# Antibody Fv variants against thiosulfate sulfurtransferase GlpE

The target is bacterial thiosulfate sulfurtransferase GlpE (residues unprefixed): MQLLDPTDAHAFLQRTPAALFIDCRSEMEHLFVGHPAGAHHVSWNDGPHWEVNPEFVPTVRKLSGHGFDRPIVLICRSGNRSAAAARALEEAGFSDVYVVRHGFEGDLDATRHRNTLNGWRHAGLPWEQC

The starting Fv has heavy (H:) and light (L:) chains, each numbered sequentially: VH: QVQLQESGPGLVKPSETLSLTCTVSGFSLRGPQSHWVRQAPGKGLEWLGVIFGDGFTNYNTPFTSRLTISVDTSKNQFSLKLSSVTAADTAVYYCARKDSGKNMHWGQGTLVTVSS VL: EIVLTQSPDFQSVTPKEKVTITCRASQSIYKYLHWYQQKPDQSPKLLIKHANELVSGIPSRFSGSGSGTDFTLTINSLEAEDAATYYCQQSFSGPWTFGQGTKLEIK

Structure prediction before any mutation:
Amino acid sequence: MQLLDPTDAHAFLQRTPAALFIDCRSEMEHLFVGHPAGAHHVSWNDGPHWEVNPEFVPTVRKLSGHGFDRPIVLICRSGNRSAAAARALEEAGFSDVYVVRHGFEGDLDATRHRNTLNGWRHAGLPWEQC
Amino acid sequence: QVQLQESGPGLVKPSETLSLTCTVSGFSLRGPQSHWVRQAPGKGLEWLGVIFGDGFTNYNTPFTSRLTISVDTSKNQFSLKLSSVTAADTAVYYCARKDSGKNMHWGQGTLVTVSS
Amino acid sequence: EIVLTQSPDFQSVTPKEKVTITCRASQSIYKYLHWYQQKPDQSPKLLIKHANELVSGIPSRFSGSGSGTDFTLTINSLEAEDAATYYCQQSFSGPWTFGQGTKLEIK
Repeated sequence: MQLLDPTDAHAFLQRTPAALFIDCRSEMEHLFVGHPAGAHHVSWNDGPHWEVNPEFVPTVRKLSGHGFDRPIVLICRSGNRSAAAARALEEAGFSDVYVVRHGFEGDLDATRHRNTLNGWRHAGLPWEQC
Repeated sequence: QVQLQESGPGLVKPSETLSLTCTVSGFSLRGPQSHWVRQAPGKGLEWLGVIFGDGFTNYNTPFTSRLTISVDTSKNQFSLKLSSVTAADTAVYYCARKDSGKNMHWGQGTLVTVSS
Repeated sequence: EIVLTQSPDFQSVTPKEKVTITCRASQSIYKYLHWYQQKPDQSPKLLIKHANELVSGIPSRFSGSGSGTDFTLTINSLEAEDAATYYCQQSFSGPWTFGQGTKLEIK
């Protein structure tokens, strides 16, 4: 997998219309925290049990039209879930997988706030919420 | 070095099942896509289908009712079964593997003739 | 399914000349077009991936260009060993498909 800073990931998505942009966070995060504009929501895991979603790989396959060369760009909260999801896609035969470094909300700062140091939303990139 | 070799009967009777095995040797990156491709004498290449490391399969539309691709990870092999064959299924059959590093490895091919 | 149409079907060429082979897709496949070389009684050999990425070990006289629906393979100074059949192949969507082939012969 390749890591892209949020601004590079946005630029890549703008110039690469074949790419699929996947928010792999929980449904609650997608809806209430907000999400990148144009991302498909496919949970890597979700509450209450936080087990890996067995439909993650099948759903991404369907979205890709079963062509495994299409770029897949993954974003989660701060980078950890998307790295695990990327490895699962690579093991399933996807050949062009990217992860957004620092995710949507970024790292915690010294006072335990996010969106203050890095991340998609901190970079001022397009996003939506319910 | 990844190497692939097709094996199986070179002659199959009409209406029977064509069965081939591809044996993979050498280092292989994780997440393989294991493909079967055929080429009728004097004709172009025709993709038959793929099996992935997790067992998911995708078959070319004309073959969906006759084709089965399977994997045996303990033997490092994947296989092709094509049922109800006719003379039109006479071809050189290739196995090929694509890994997550986008490298493509081909077998040497094996001719299968469908004849009485 | 995505149909790939190559042109020409056959071309007889003189060594050292520039050769151009085209591939047209029935719908956009972006850059997910690959070029293969096949010599008689041999397996296909990948030359170009993703429209323009030259595969390691392939001579630099081979190049690829195009995106969307129109793609070109170019051989910039034909060598006698380049006599072969050339196929384009798309990996954008399943089923994966090949073009019908272009046979190159040396005059």

All structures, and all gains, losses and neutral effects, are computed rather than measured.

## The heavy-chain loops and CDR-L1

Carrying H:S100R + H:K102L, the Fv is predicted to bind about as well as the starting design. H:R100 forms a salt bridge with target E90 where serine had no steady contact, while H:L102 stays against S95 but gives up lysine's bridge to D96. The effects may cancel, and neither change is kept.

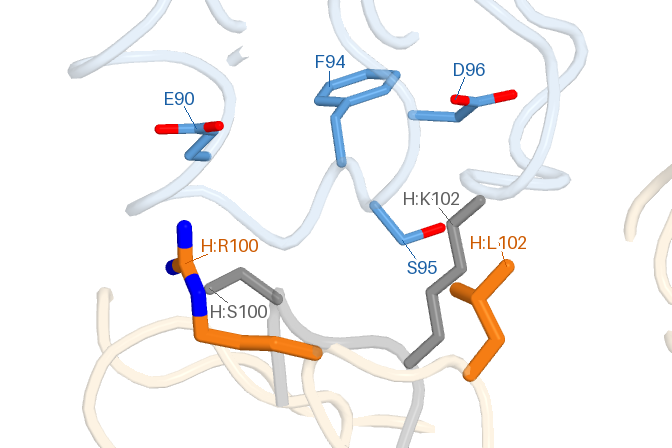
H:S100R + H:K102L near target E90, F94, S95 and D96, with old side chains gray, new ones orange and target residues blue. The close-ups each come from a single predicted structure, whose polar contacts are dashed; the text goes by what most predictions agree on, which may be fewer bonds.

For H:D54P + L:Y30R, the predicted outcome is a large loss of affinity. In the parent sequence, the best design so far, H:D54 pairs with target R61 and L:Y30 rests on P17 and A18. The variant cannot be placed reliably on the target, so its contacts offer no explanation. Losing the acid, constraining the loop with proline or replacing the ring could each contribute.

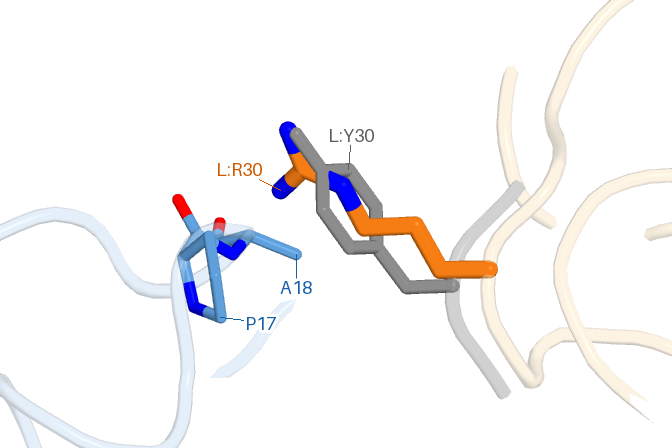
L:Y30R beside target P17 and A18.

Binding of the H:N58F variant is computed to improve on the parent sequence. Asparagine only grazes target H66, whereas phenylalanine packs against it. The broad ring probably offers histidine a better surface, outweighing lost packing between L:S91 and D69. The change is carried forward.

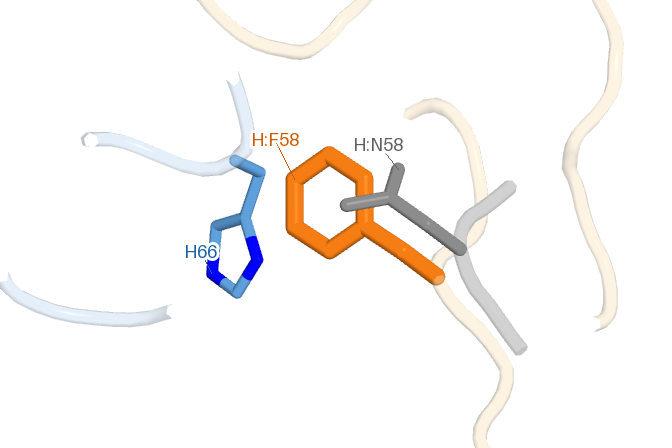
H:N58F beside target H66.

## Around target G65–R70, P17 and A18

Introducing L:S91D + L:G94N lowers predicted affinity, and both are dropped. L:N94 retains the backbone hydrogen bond to target G65 and adds contacts with H66, but L:D91 replaces a hydrogen bond to D69 with a nearby like charge. Repulsion is a plausible cause, although the H:F52 contact with G93 and the L:S93 bond to G65 also disappear.

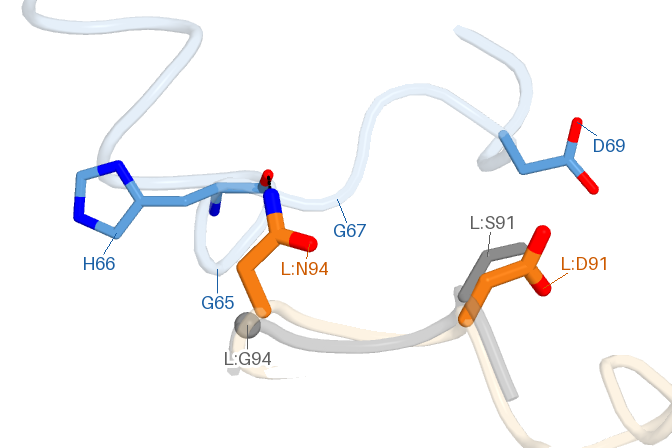
L:S91D + L:G94N near target G65, H66, G67 and D69.

With H:F52R + H:K102L, the Fv is expected to bind more weakly than the parent sequence, which is retained. H:R52 keeps phenylalanine's contacts with target F68 and G93 but loses R61 and A92, while H:L102 leaves S95 and D96. A positive charge near R61 may be unfavorable, though the changes are not separated here.

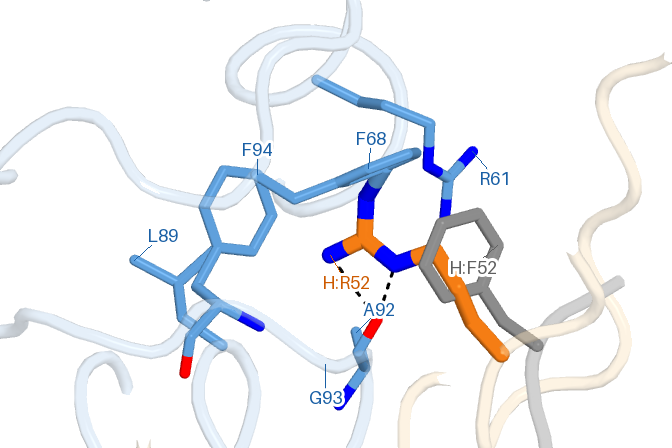
H:F52R among target R61, F68, L89, A92, G93 and F94.

The prediction for L:Y30F is essentially unchanged affinity. Either ring lies against target P17 and A18, suggesting that the hydroxyl adds little on this nonpolar patch. Tyrosine stays.

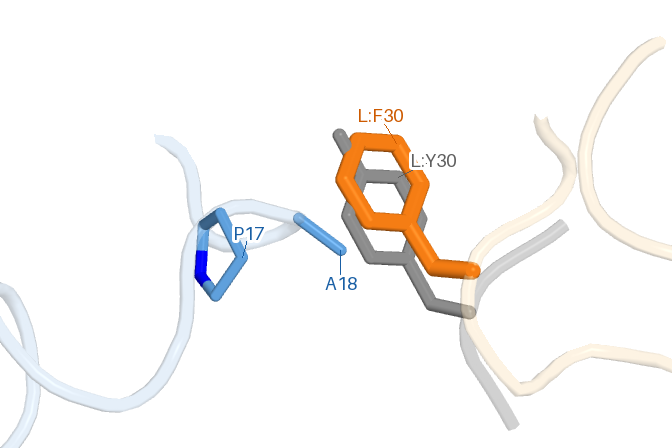
L:Y30F beside target P17 and A18.

For the H:R30S + L:F92R variant, modelled binding falls far below that of the parent sequence, and the pair is discarded. Beforehand, H:R30 has no steady target contact and L:F92 packs against R70. No dependable pose emerges afterward, so repulsion between L:R92 and target R70 is only a possibility.

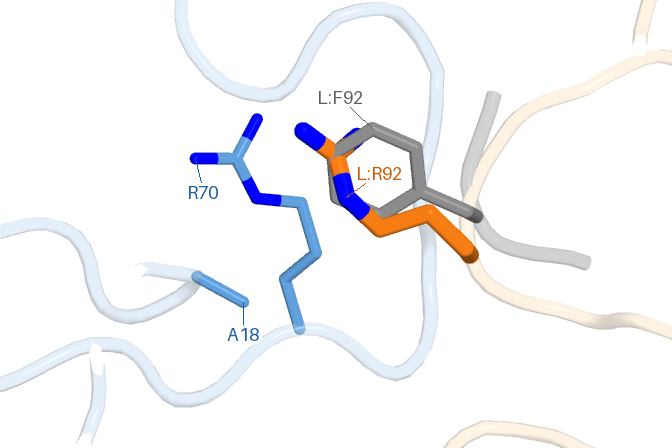
L:F92R near target A18 and R70.

Introducing H:R30K + L:S91A leaves predicted affinity about the same, and neither is adopted. H:K30, like the arginine, makes no lasting contact. L:A91 loses the hydrogen bond to target D69 and merely brushes G67 and F68. That bond thus appears dispensable, which makes its removal an unlikely explanation for the earlier loss involving L:S91D.

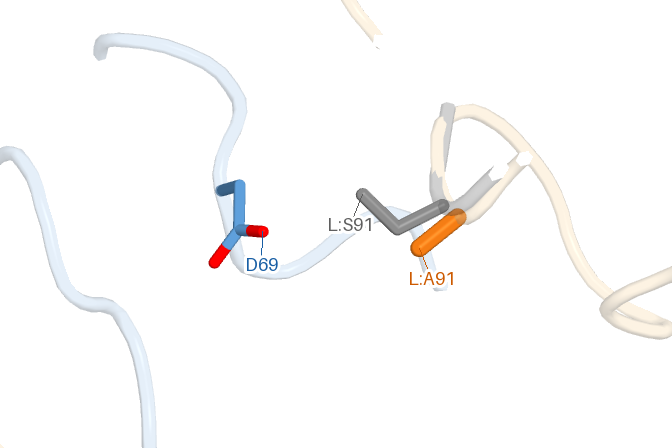
L:S91A beside target D69.

## Around the target's charged side chains

Carrying H:F56E + H:K102G, the Fv is predicted to match the parent sequence, which stays in place. Glutamate packs against target R61 as phenylalanine did, and H:G53 and H:D54 gain backbone hydrogen bonds to E91. H:G102 loses the contacts with S95 and D96. Either these shifts offset each other or neither matters much.

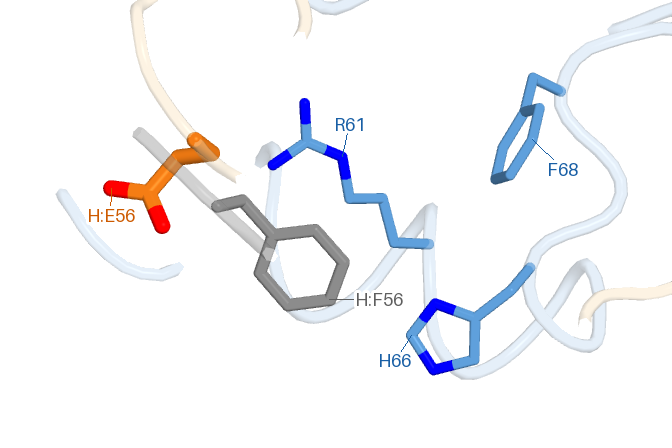
H:F56E near target R61, H66 and F68.

For L:Y32F + L:S93E, the computed outcome is a gain of affinity. L:F32 keeps tyrosine's contacts with target D69 and R70 and also reaches A18 and P71. L:E93 packs against G65, where serine bonded to the backbone. The ring may seat better without its hydroxyl, but neither change can be credited alone. Both enter the parent sequence.

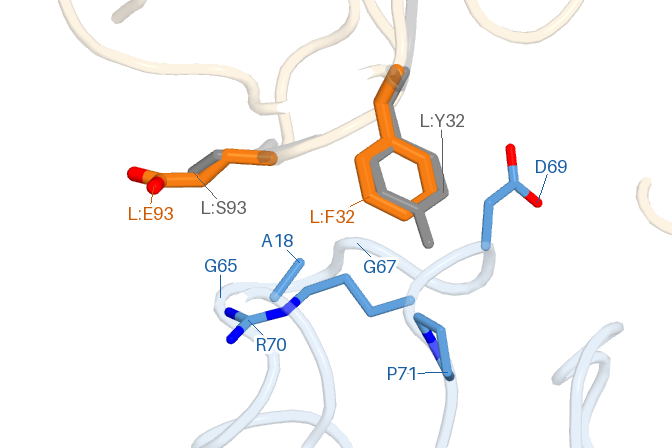
L:Y32F + L:S93E among target A18, G65, G67, D69, R70 and P71.

Modelled binding of the H:S34D + H:F56E variant exceeds that of the parent sequence, and both changes are kept. Neither H:S34 nor H:D34 steadily touches the target, and H:E56 preserves the packing against R61. Nearby, H:Q33 and H:H35 gain contact with F68, and H:Q33 hydrogen-bonds to D69. The aspartate may reposition its neighbors, although its effect is not isolated.

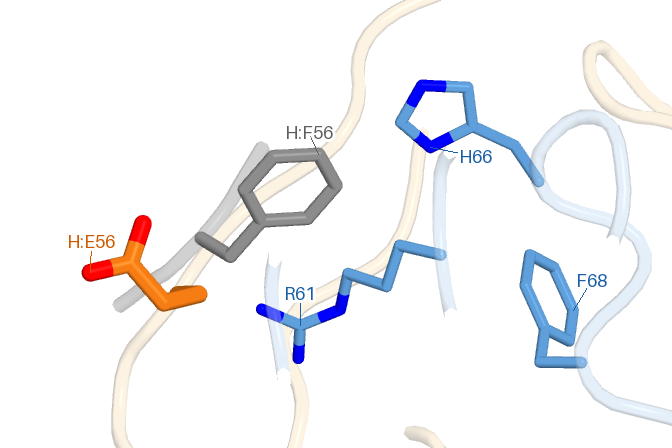
H:F56E near target R61, H66 and F68.

Introducing H:K102E + L:Y30N sharply lowers predicted affinity, so neither is retained. The charge reversal removes the salt bridge to target D96 and puts H:E102 near D69, while L:N30 keeps A18 but loses P17. Other heavy-chain contacts with F68, D69 and E91 also go. Repulsion and lost packing probably outweigh a new hydrogen bond to S95 and a bridge between H:E56 and R61.

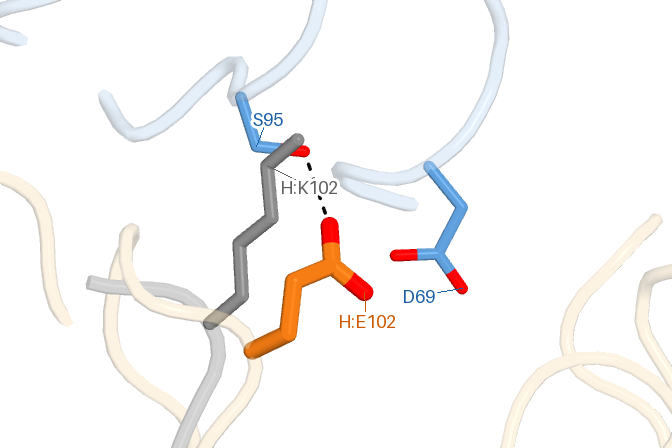
H:K102E near target D69 and S95, with the previous binder laid onto the new pose.

## Around target F68

With H:F52A + H:M104E, the Fv is expected to bind more strongly than the parent sequence, and both changes are carried forward. H:A52 touches only target F68, where phenylalanine also reached R61, A92 and G93. Neither H:M104 nor H:E104 makes a steady contact, and some contacts with F68 and D69 are lost elsewhere. The contacts do not explain this gain.

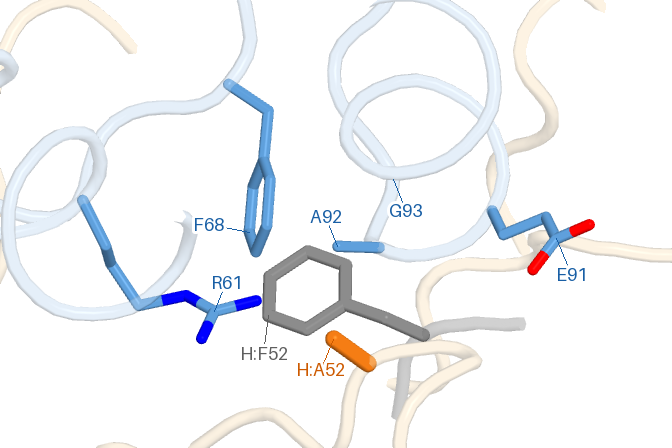
H:F52A among target R61, F68, E91, A92 and G93.

The prediction for H:V50I + L:Y30F is a loss of affinity, and the pair is set aside. The contacts are unchanged: H:I50 meets target F68, and L:F30 meets P17 and A18. Because L:Y30F alone was neutral in an earlier parent sequence, isoleucine is the likelier cause, perhaps by crowding F68.

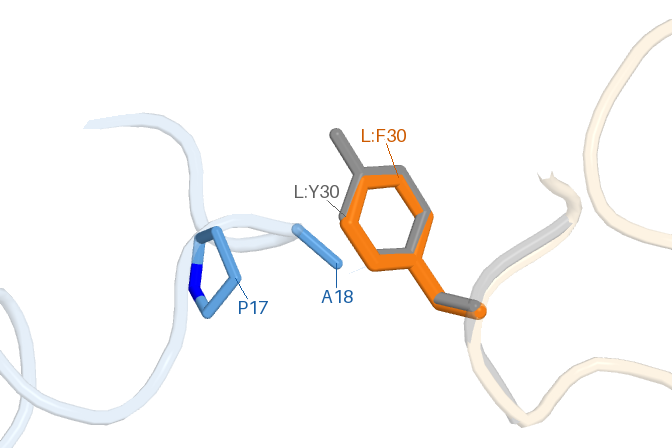
L:Y30F beside target P17 and A18.

Binding of the L:W96F variant is computed to surpass that of the parent sequence, and the change is kept. Tryptophan contacts only target F68, whereas phenylalanine meets H66, G67 and F68. The smaller ring may let this target loop settle closer.

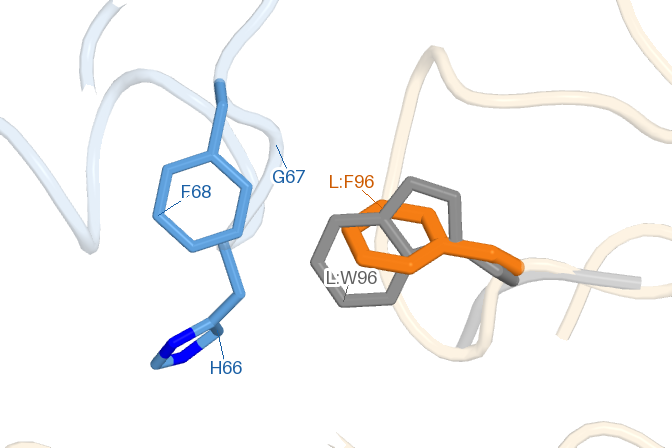
L:W96F beside target H66, G67 and F68.

## The whole interface

The best design combines H:S34D + H:F52A + H:F56E + H:N58F + H:M104E + L:Y32F + L:S93E + L:W96F. Its interface is modelled with confidence, and it is predicted to bind far better than the start.

Its sequence is: VH: QVQLQESGPGLVKPSETLSLTCTVSGFSLRGPQDHWVRQAPGKGLEWLGVIAGDGETFYNTPFTSRLTISVDTSKNQFSLKLSSVTAADTAVYYCARKDSGKNEHWGQGTLVTVSS VL: EIVLTQSPDFQSVTPKEKVTITCRASQSIYKFLHWYQQKPDQSPKLLIKHANELVSGIPSRFSGSGSGTDFTLTINSLEAEDAATYYCQQSFEGPFTFGQGTKLEIK

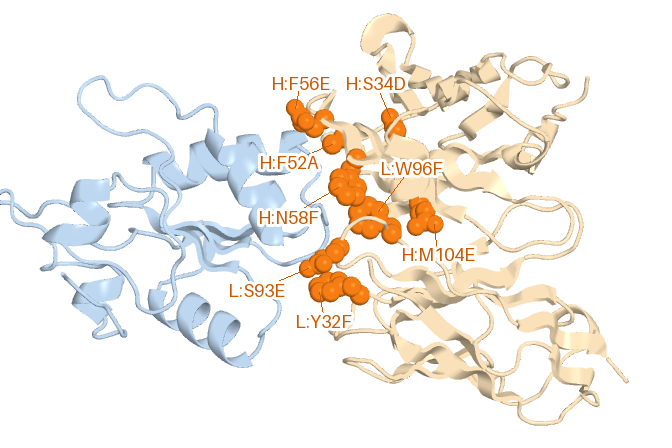
The final complex, with the target pale blue, the binder pale orange and side chains that differ from the start as orange spheres.

The predictions favor close packing along the target loop from G65 to R70. Phenylalanine suits H:58 against H66 and L:96 against H66–F68, each supported by a single change. Further rings at L:32 and L:92 cover R70, and either tyrosine or phenylalanine at L:30 covers P17 and A18. Around F68, modest side chains such as H:V50 and H:A52 appear sufficient, alongside H:Q33. Acids at H:54 and H:56 complement R61, while L:91 accepts small, neutral serine or alanine near D69.

The features to avoid are inferred from paired changes: acids at L:91 or H:102 near D69, arginine at H:52 or L:92 near the target's own arginines, proline at H:54, extra bulk at H:50, and loss of the ring at L:30.